Mutations in a minibinder against a Magnetobacterium hemerythrin-like protein

The target was a hemerythrin-like, metal-binding domain protein from Magnetobacterium: MQHIELMDKLCILHESISENREINQIEDTFGFLDHYTKSHFAIEERYMADHKYPQYQLHKQQHEKFINDLTILKTDFSTRNKLASFALCFDLNTWFVDHINVSDKKLGEFLKNKV

The starting binder had 85 residues: QSVTEEDLEDVFGLNPEEPLKISDRLAKRIVKDLIKEARRQGPKGVDKRLTRRRIRRVRRWKRQVKSPELKEMADKAIEALEDLL

The predicted pose of the binder on its target:
Amino acid sequence: MQHIELMDKLCILHESISENREINQIEDTFGFLDHYTKSHFAIEERYMADHKYPQYQLHKQQHEKFINDLTILKTDFSTRNKLASFALCFDLNTWFVDHINVSDKKLGEFLKNKV
Amino acid sequence: QSVTEEDLEDVFGLNPEEPLKISDRLAKRIVKDLIKEARRQGPKGVDKRLTRRRIRRVRRWKRQVKSPELKEMADKAIEALEDLL
């Protein structure tokens, strides 16, 4: 399940910050997260557009915020702003769980009626 | 794009299973690190508006968790962040 893969990578990212790893040691993790998240969101957005999902714009805005926050986290980590980094890790982990359990579930239930 | 049962499960996680959640172990570690860094940084040069937003996010999470231990850790995180104000 794509959601489990993303959660696993967010966990690895937090551990890397906690262990004071250098940015060059976690560049692949940031790259994987950025690419995989965009791919996952693009699949959802394609389905929303193809089936005229009523909450398309709200759902897409949630995706855009997540991608932007990953970029901010990379900057906060690179500049050794640890309070900001851990606060954003907290937000990304808790928000992502909420996004899956609420927004993605509603979209999936909508699409199930289109089978 | 056609809707398939495989995509409903793989992409959207639409199955009659428990809601996804952060494990208690991971949640404890994230909150612990947040407390530690808030206390280490101290109030000097702190963005107070951002700090109040962080407090609101921890309060929202506290309402969602069931574990008394996690609720207590959330309170400690809120206290550490409030001390920056």

The site was almost entirely helical. The binder's first helix and flanking loops lay against target Tyr47, Leu107 and Leu111. Its second and third helices covered a hydrophobic patch around target Phe86 and Phe90, bordered by polar residues such as His14, Lys82 and Asp91. No measurements enter this account; all structures and outcomes were predicted. Each design added one mutation to the baseline, the best design so far, and only improvements were kept.

Valine in place of Phe12 left predicted binding about unchanged. In the first helix, the phenylalanine had rested against target Glu44, Tyr47, Leu107, Gly108 and Leu111, whereas the smaller valine only grazed Lys112. New contacts nearby, including a hydrogen bond from binder Asp10 to target Tyr47, may have compensated.

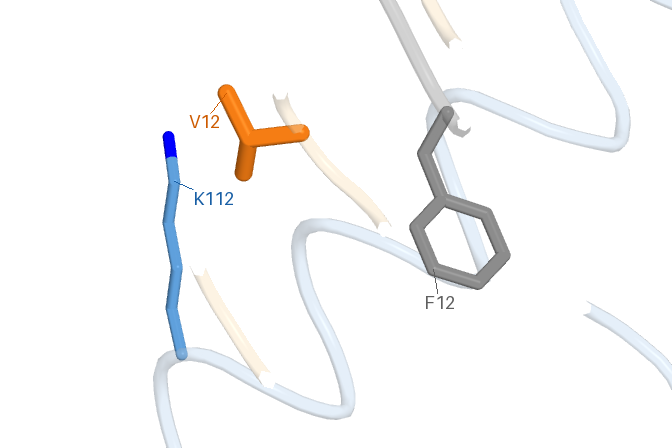
Valine in place of Phe12 near target Lys112, with the old binder laid onto the new pose, the old side chain gray, the new one orange and the target residue blue. Throughout, dashed lines are the polar contacts of just the one model drawn; the text follows the consensus of the predictions, so the two can differ.

Phenylalanine in place of Leu84 produced looser predicted binding than the baseline. This fourth-helix position went from brushing target Leu83 to packing against it, but the salt bridge between binder Glu37 and target Lys82 disappeared. The bulkier ring may have disturbed its neighbours.

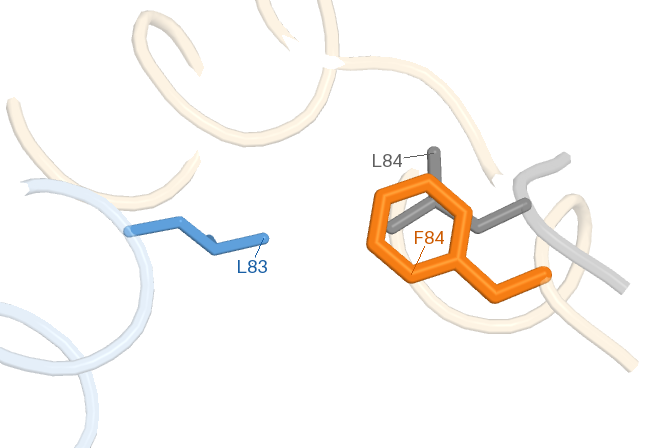
Phenylalanine in place of Leu84, beside target Leu83.

Relative to the baseline, glutamate in place of Asp33 weakened the modelled association. From the second helix, aspartate had hydrogen-bonded to target His14 and Ser18. Glutamate kept only the contact with target Phe86, and binder Glu37 lost its salt bridge. Since the charge was the same, the extra methylene probably carried the carboxylate out of position.

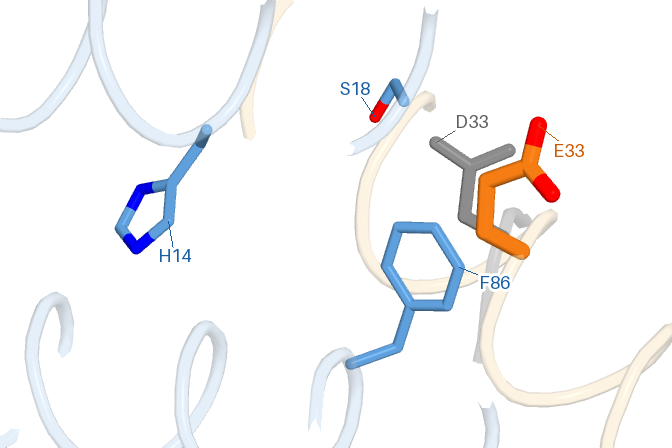
Glutamate in place of Asp33, with target His14, Ser18 and Phe86.

With tyrosine in place of Glu9, the binder showed about the same predicted affinity as the baseline. This first-helix glutamate had scarcely reached target Met1, and tyrosine found no lasting partner, so little changed at the interface.

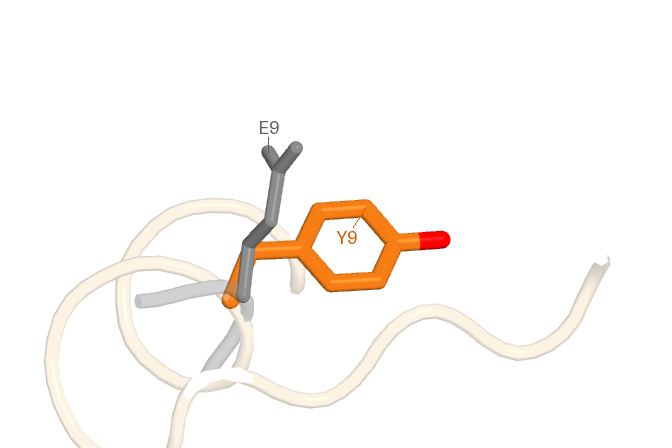
Tyrosine in place of Glu9, with no target residue close enough to draw.

Tyrosine in place of Leu14 came out better than the baseline in the prediction. Both side chains, in the loop after the first helix, lay against target Gly108, Glu109 and Lys112. A broad ring may cover the surface over a glycine well, while its hydroxyl tolerates charged neighbours. Binder Phe12 also gained a backbone hydrogen bond to target His3. Binder Glu37 lost its salt bridge here too, so that loss alone was unlikely to explain the earlier setbacks. Tyr14 was carried forward into the new baseline.

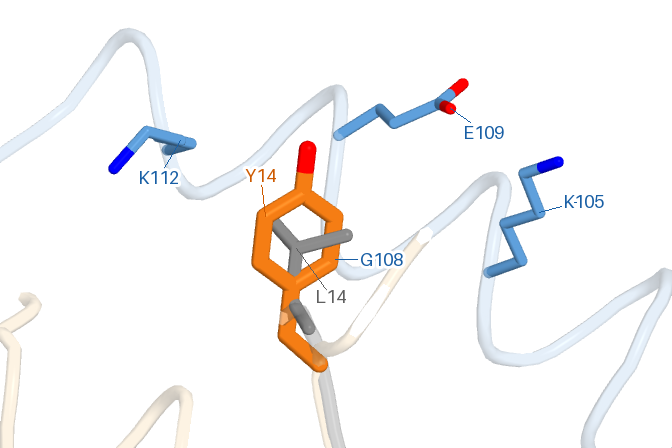
Tyrosine in place of Leu14, with target Lys105, Gly108, Glu109 and Lys112.

With tyrosine in place of Leu20, modelled binding moved neither up nor down. Near the start of the second helix, the ring preserved leucine's contacts with target Met7 and Ile100 and the backbone hydrogen bond to Asn101. Reaching target Met1 as well brought no evident benefit.

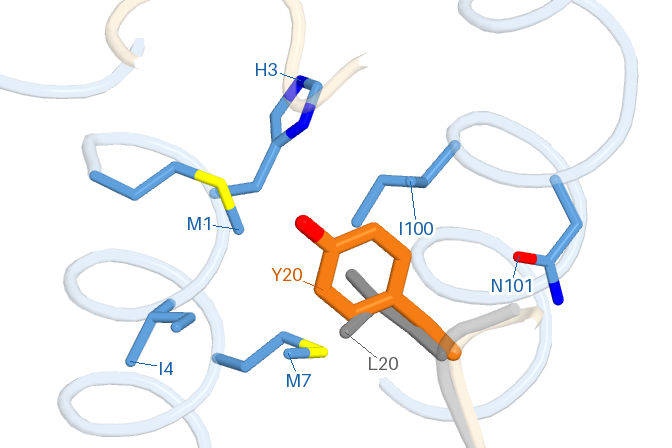
Tyrosine in place of Leu20, with target residues including Met1, Met7, Ile100 and Asn101.

Valine in place of Gln1 made no real difference to predicted binding. The binder's first residue kept its contacts with target Tyr47 and His51, adding packing against Arg46 and a backbone hydrogen bond to Asp50. The loss of the bond between binder Phe12 and target His3 may have offset these gains.

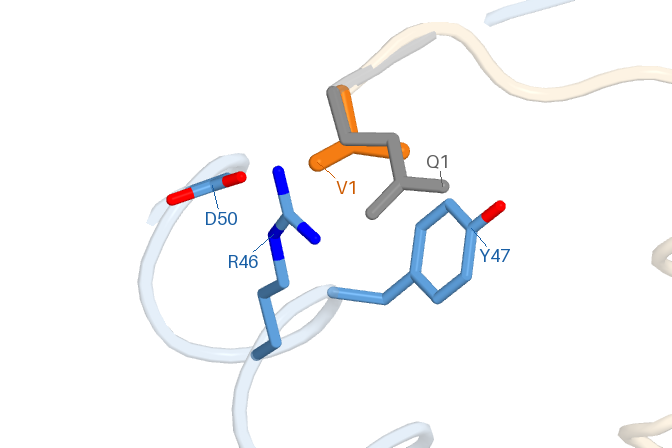
Valine in place of Gln1, with target Arg46, Tyr47 and Asp50.

Phenylalanine in place of Asp33 produced far looser predicted binding than the baseline. The binder could not be placed reliably, so its new contacts were unknown. Phenylalanine cannot reproduce aspartate's hydrogen bonds to target His14 and Ser18, and together with the glutamate result this suggested a need for a short, polar side chain.

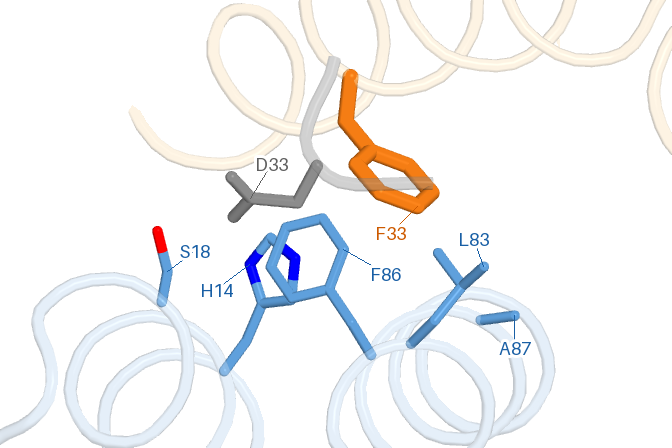
Phenylalanine in place of Asp33, with target residues including His14, Ser18 and Phe86.

Relative to the baseline, tryptophan in place of Glu9 weakened the computed association. In this baseline, the glutamate's backbone had bonded to that of target Met1. Tryptophan made no persistent contact, and hydrogen bonds from binder Asp7 and Asp10 to target Tyr47 and Gln2, respectively, also vanished. Tyrosine had been tolerated on the earlier baseline, so either the larger ring or the altered setting may have unsettled the first helix.

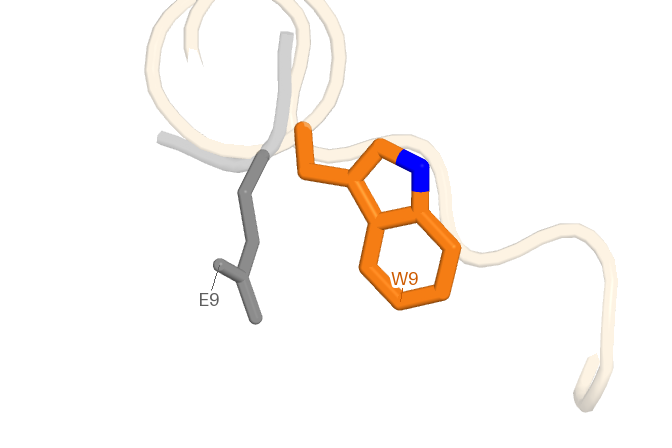
Tryptophan in place of Glu9, with no target residue within drawing range.

With methionine in place of Arg57, the binder showed a loss in predicted affinity. This third-helix arginine had formed a salt bridge with target Asp91, despite lying near the positive Lys65. Methionine touched target Phe90 and Asp91 but could not pair charges, and binder Ile22 lost contact with target Val97. The charge pair was apparently worth more than the added packing.

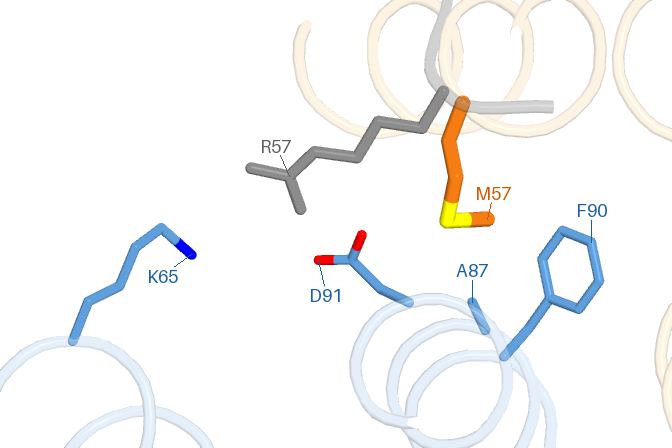
Methionine in place of Arg57, with target Lys65, Ala87, Phe90 and Asp91.

Methionine in place of Phe12 was predicted to be worse than the baseline. Packing against target Glu44, Tyr47, Leu107 and Leu111 and the backbone bond to His3 gave way to contact with Gly108, and neighbouring binder residues changed partners. Valine had shed the same packing without penalty, so the missing ring did not by itself explain this result.

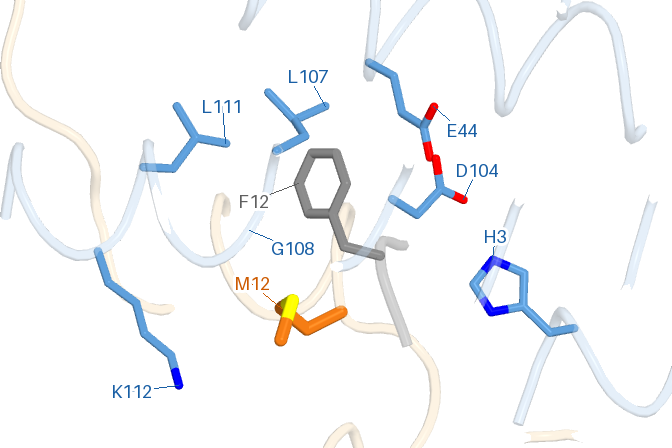
Methionine in place of Phe12, with target residues including Glu44, Leu107, Gly108 and Leu111.

With glutamate in place of Arg40, modelled binding stayed level with the baseline. Late in the second helix, arginine had only skimmed target Lys82, and glutamate formed no stable contact. An opposite charge near a lysine did not guarantee a salt bridge.

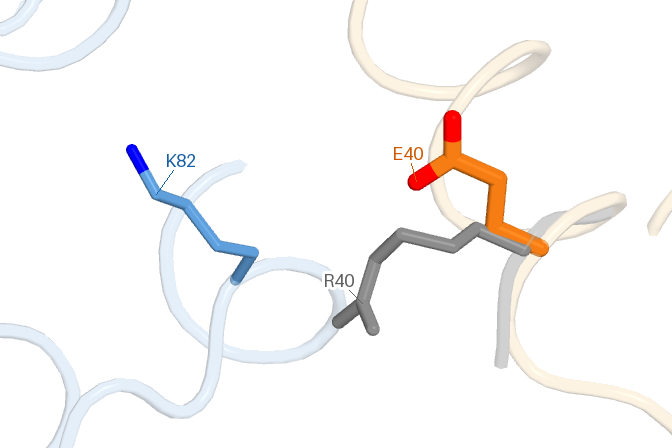
Glutamate in place of Arg40, near target Lys82.

Histidine in place of Tyr14 left predicted binding essentially unchanged. The loop residue gave up target Gly108, Glu109 and Lys112 for faint contacts with Met1, His3 and Ile100. Binder Phe12 meanwhile left target Tyr47 and picked up His3, Asp104 and Gly108, a rearrangement that may have made up the difference.

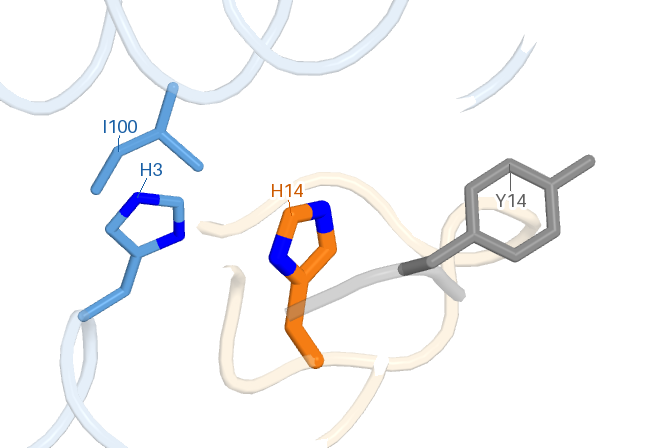
Histidine in place of Tyr14, near target His3 and Ile100, with the old binder laid onto the new pose.

Lysine in place of Leu81 produced much looser predicted binding than the baseline. This fourth-helix position hardly met the target, grazing its Leu83 before and its Ala87 afterwards, so direct contacts explained little. The leucine may have helped hold the binder's helices together, a job that suits a charged residue poorly. Shifts in the third helix, where binder Arg54 gained a salt bridge to target Asp91 and binder Arg53 approached target Lys65, were consistent with an indirect effect.

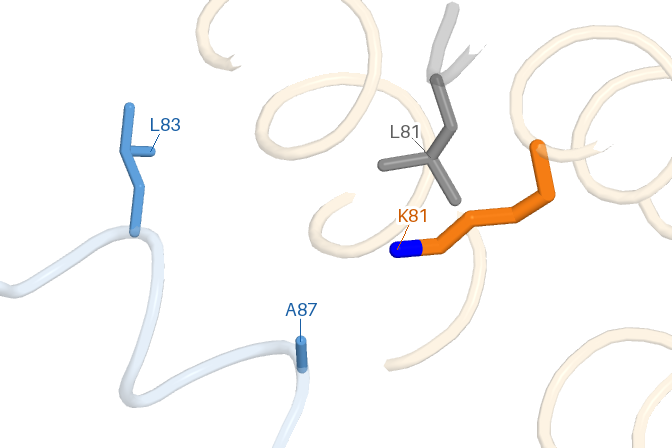
Lysine in place of Leu81, with target Leu83 and Ala87.

Relative to the baseline, tyrosine in place of Arg57 greatly weakened the modelled association. The ring lay against target Phe90, Asp91 and Thr94, but the salt bridge to Asp91 was gone. Binder Trp61 also lost target Thr94, and binder Arg29 lost its salt bridge to target Glu15. As with methionine, packing seemed a poor substitute for charge, and the ring may also have crowded the tryptophan.

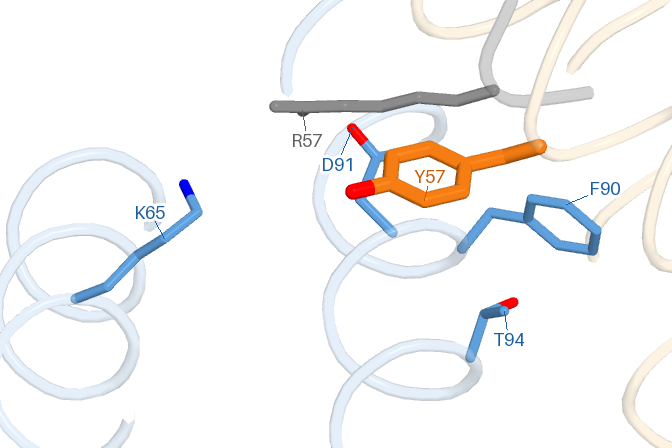
Tyrosine in place of Arg57, with target Lys65, Phe90, Asp91 and Thr94.

With glycine in place of Ser23, the binder showed a gain in predicted affinity over the baseline. Serine had made no lasting contact from the second helix, whereas glycine formed a backbone hydrogen bond to target Asn93. Removing the side chain plausibly allowed a closer approach or a different backbone angle. Binder Glu18 and Pro19 settled against target Ile4, while binder Asp7 and Asp10 lost their hydrogen bonds to the target. Gly23 joined Tyr14 in the baseline.

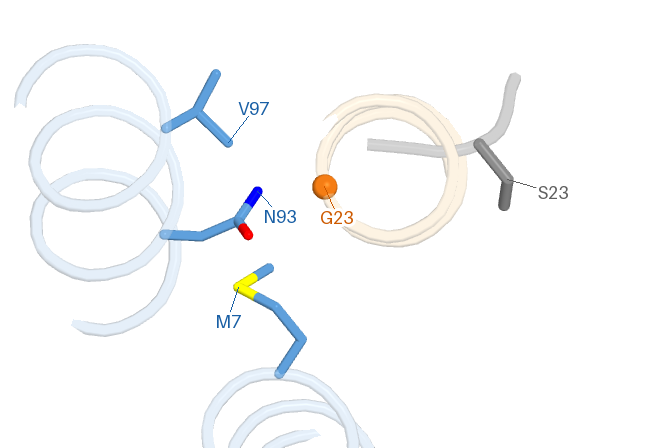
Glycine in place of Ser23, near target Met7, Asn93 and Val97, with the old binder laid onto the new pose.

Tyrosine in place of Phe12 came out about equivalent to the baseline in the prediction. The ring stayed on target Leu107 and reached Ser103, but left Glu44, Tyr47 and Leu111. As with valine, that particular set of contacts appeared dispensable.

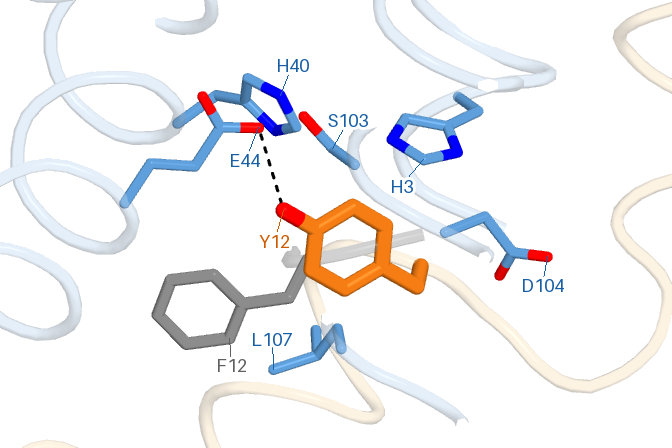
Tyrosine in place of Phe12, near target residues including Glu44, Ser103 and Leu107, with the old binder laid onto the new pose.

With lysine in place of Glu37, modelled binding moved sharply downward. The second-helix glutamate had nestled against target Lys82, Leu83 and Phe86, whereas lysine only brushed Phe86. The recently gained contacts of binder Glu18 and Pro19 also disappeared. Although this baseline had no salt bridge here, repulsion from target Lys82 was a plausible cause.

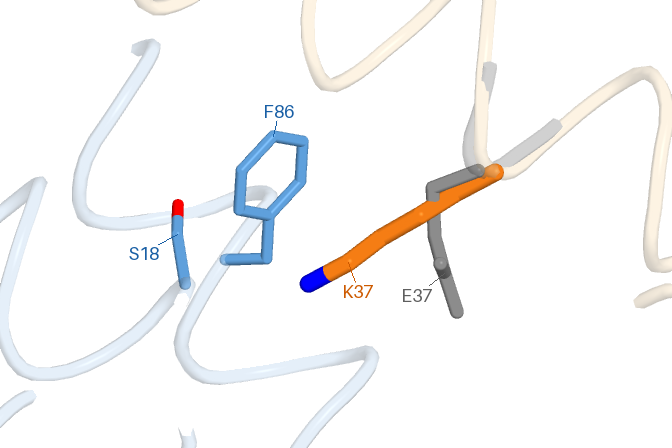
Lysine in place of Glu37, near target Ser18 and Phe86, with the old binder laid onto the new pose.

Tyrosine in place of Asp10 left predicted binding much as it was. By now this first-helix aspartate only just reached target Gln2, and tyrosine found no regular partner. Contacts shifted elsewhere, with binder Tyr14 gaining target His3 and Ile100 and binder Phe12 losing target Tyr47, to no evident net effect.

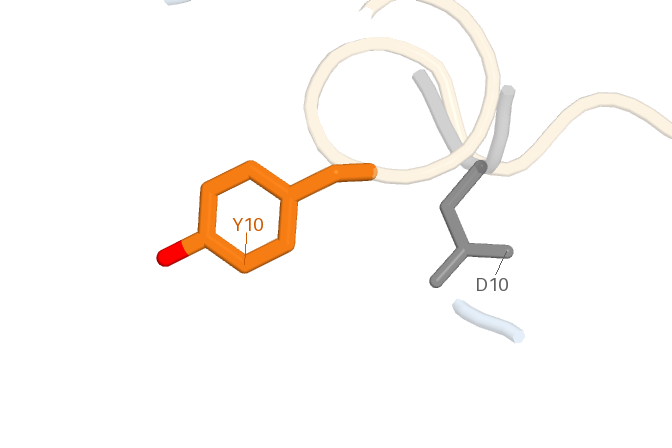
Tyrosine in place of Asp10, with the old binder laid onto the new pose and no target residue near enough to draw.

The best design overall carried tyrosine in place of Leu14 and glycine in place of Ser23. It was predicted to bind better than the start, with a confidently modelled interface.

Its sequence was: QSVTEEDLEDVFGYNPEEPLKIGDRLAKRIVKDLIKEARRQGPKGVDKRLTRRRIRRVRRWKRQVKSPELKEMADKAIEALEDLL

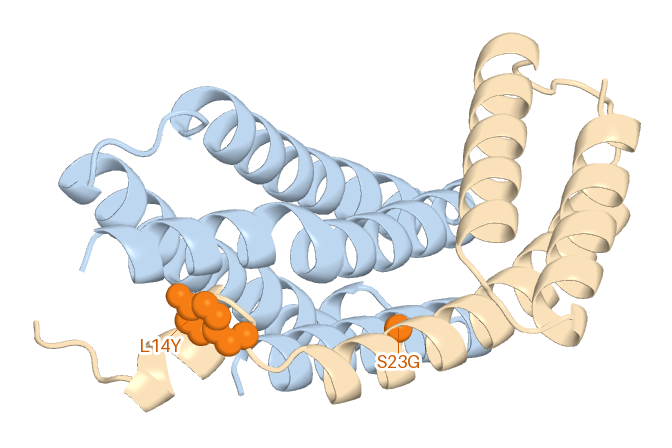
The whole final complex, with the target pale blue, the binder pale orange and the changes at binder positions 14 and 23 as orange spheres.

The predictions favored an interface carried by the binder's second and third helices. Hydrophobic binder residues Ile30, Val31, Leu34, Val58 and Trp61 covered the patch around target Phe86 and Phe90, although none was tested by mutation. Around them, the preferred side chains were a short aspartate at binder position 33 for target His14 and Ser18, glutamate at 37 beside target Lys82, and arginine at 57 near target Asp91, though its salt bridge was absent from the final model. Glycine was favored at 23, against target Asn93, and tyrosine at 14, where histidine did about as well.

The first helix was more forgiving but yielded no gains, and tryptophan at binder position 9 and methionine at 12 were disfavored, as was phenylalanine at 84 in the fourth helix. Above all, the predictions argued against aromatic rings in place of binder Asp33 or Arg57, a positive charge at 37, and a charge in place of the hydrophobic Leu81.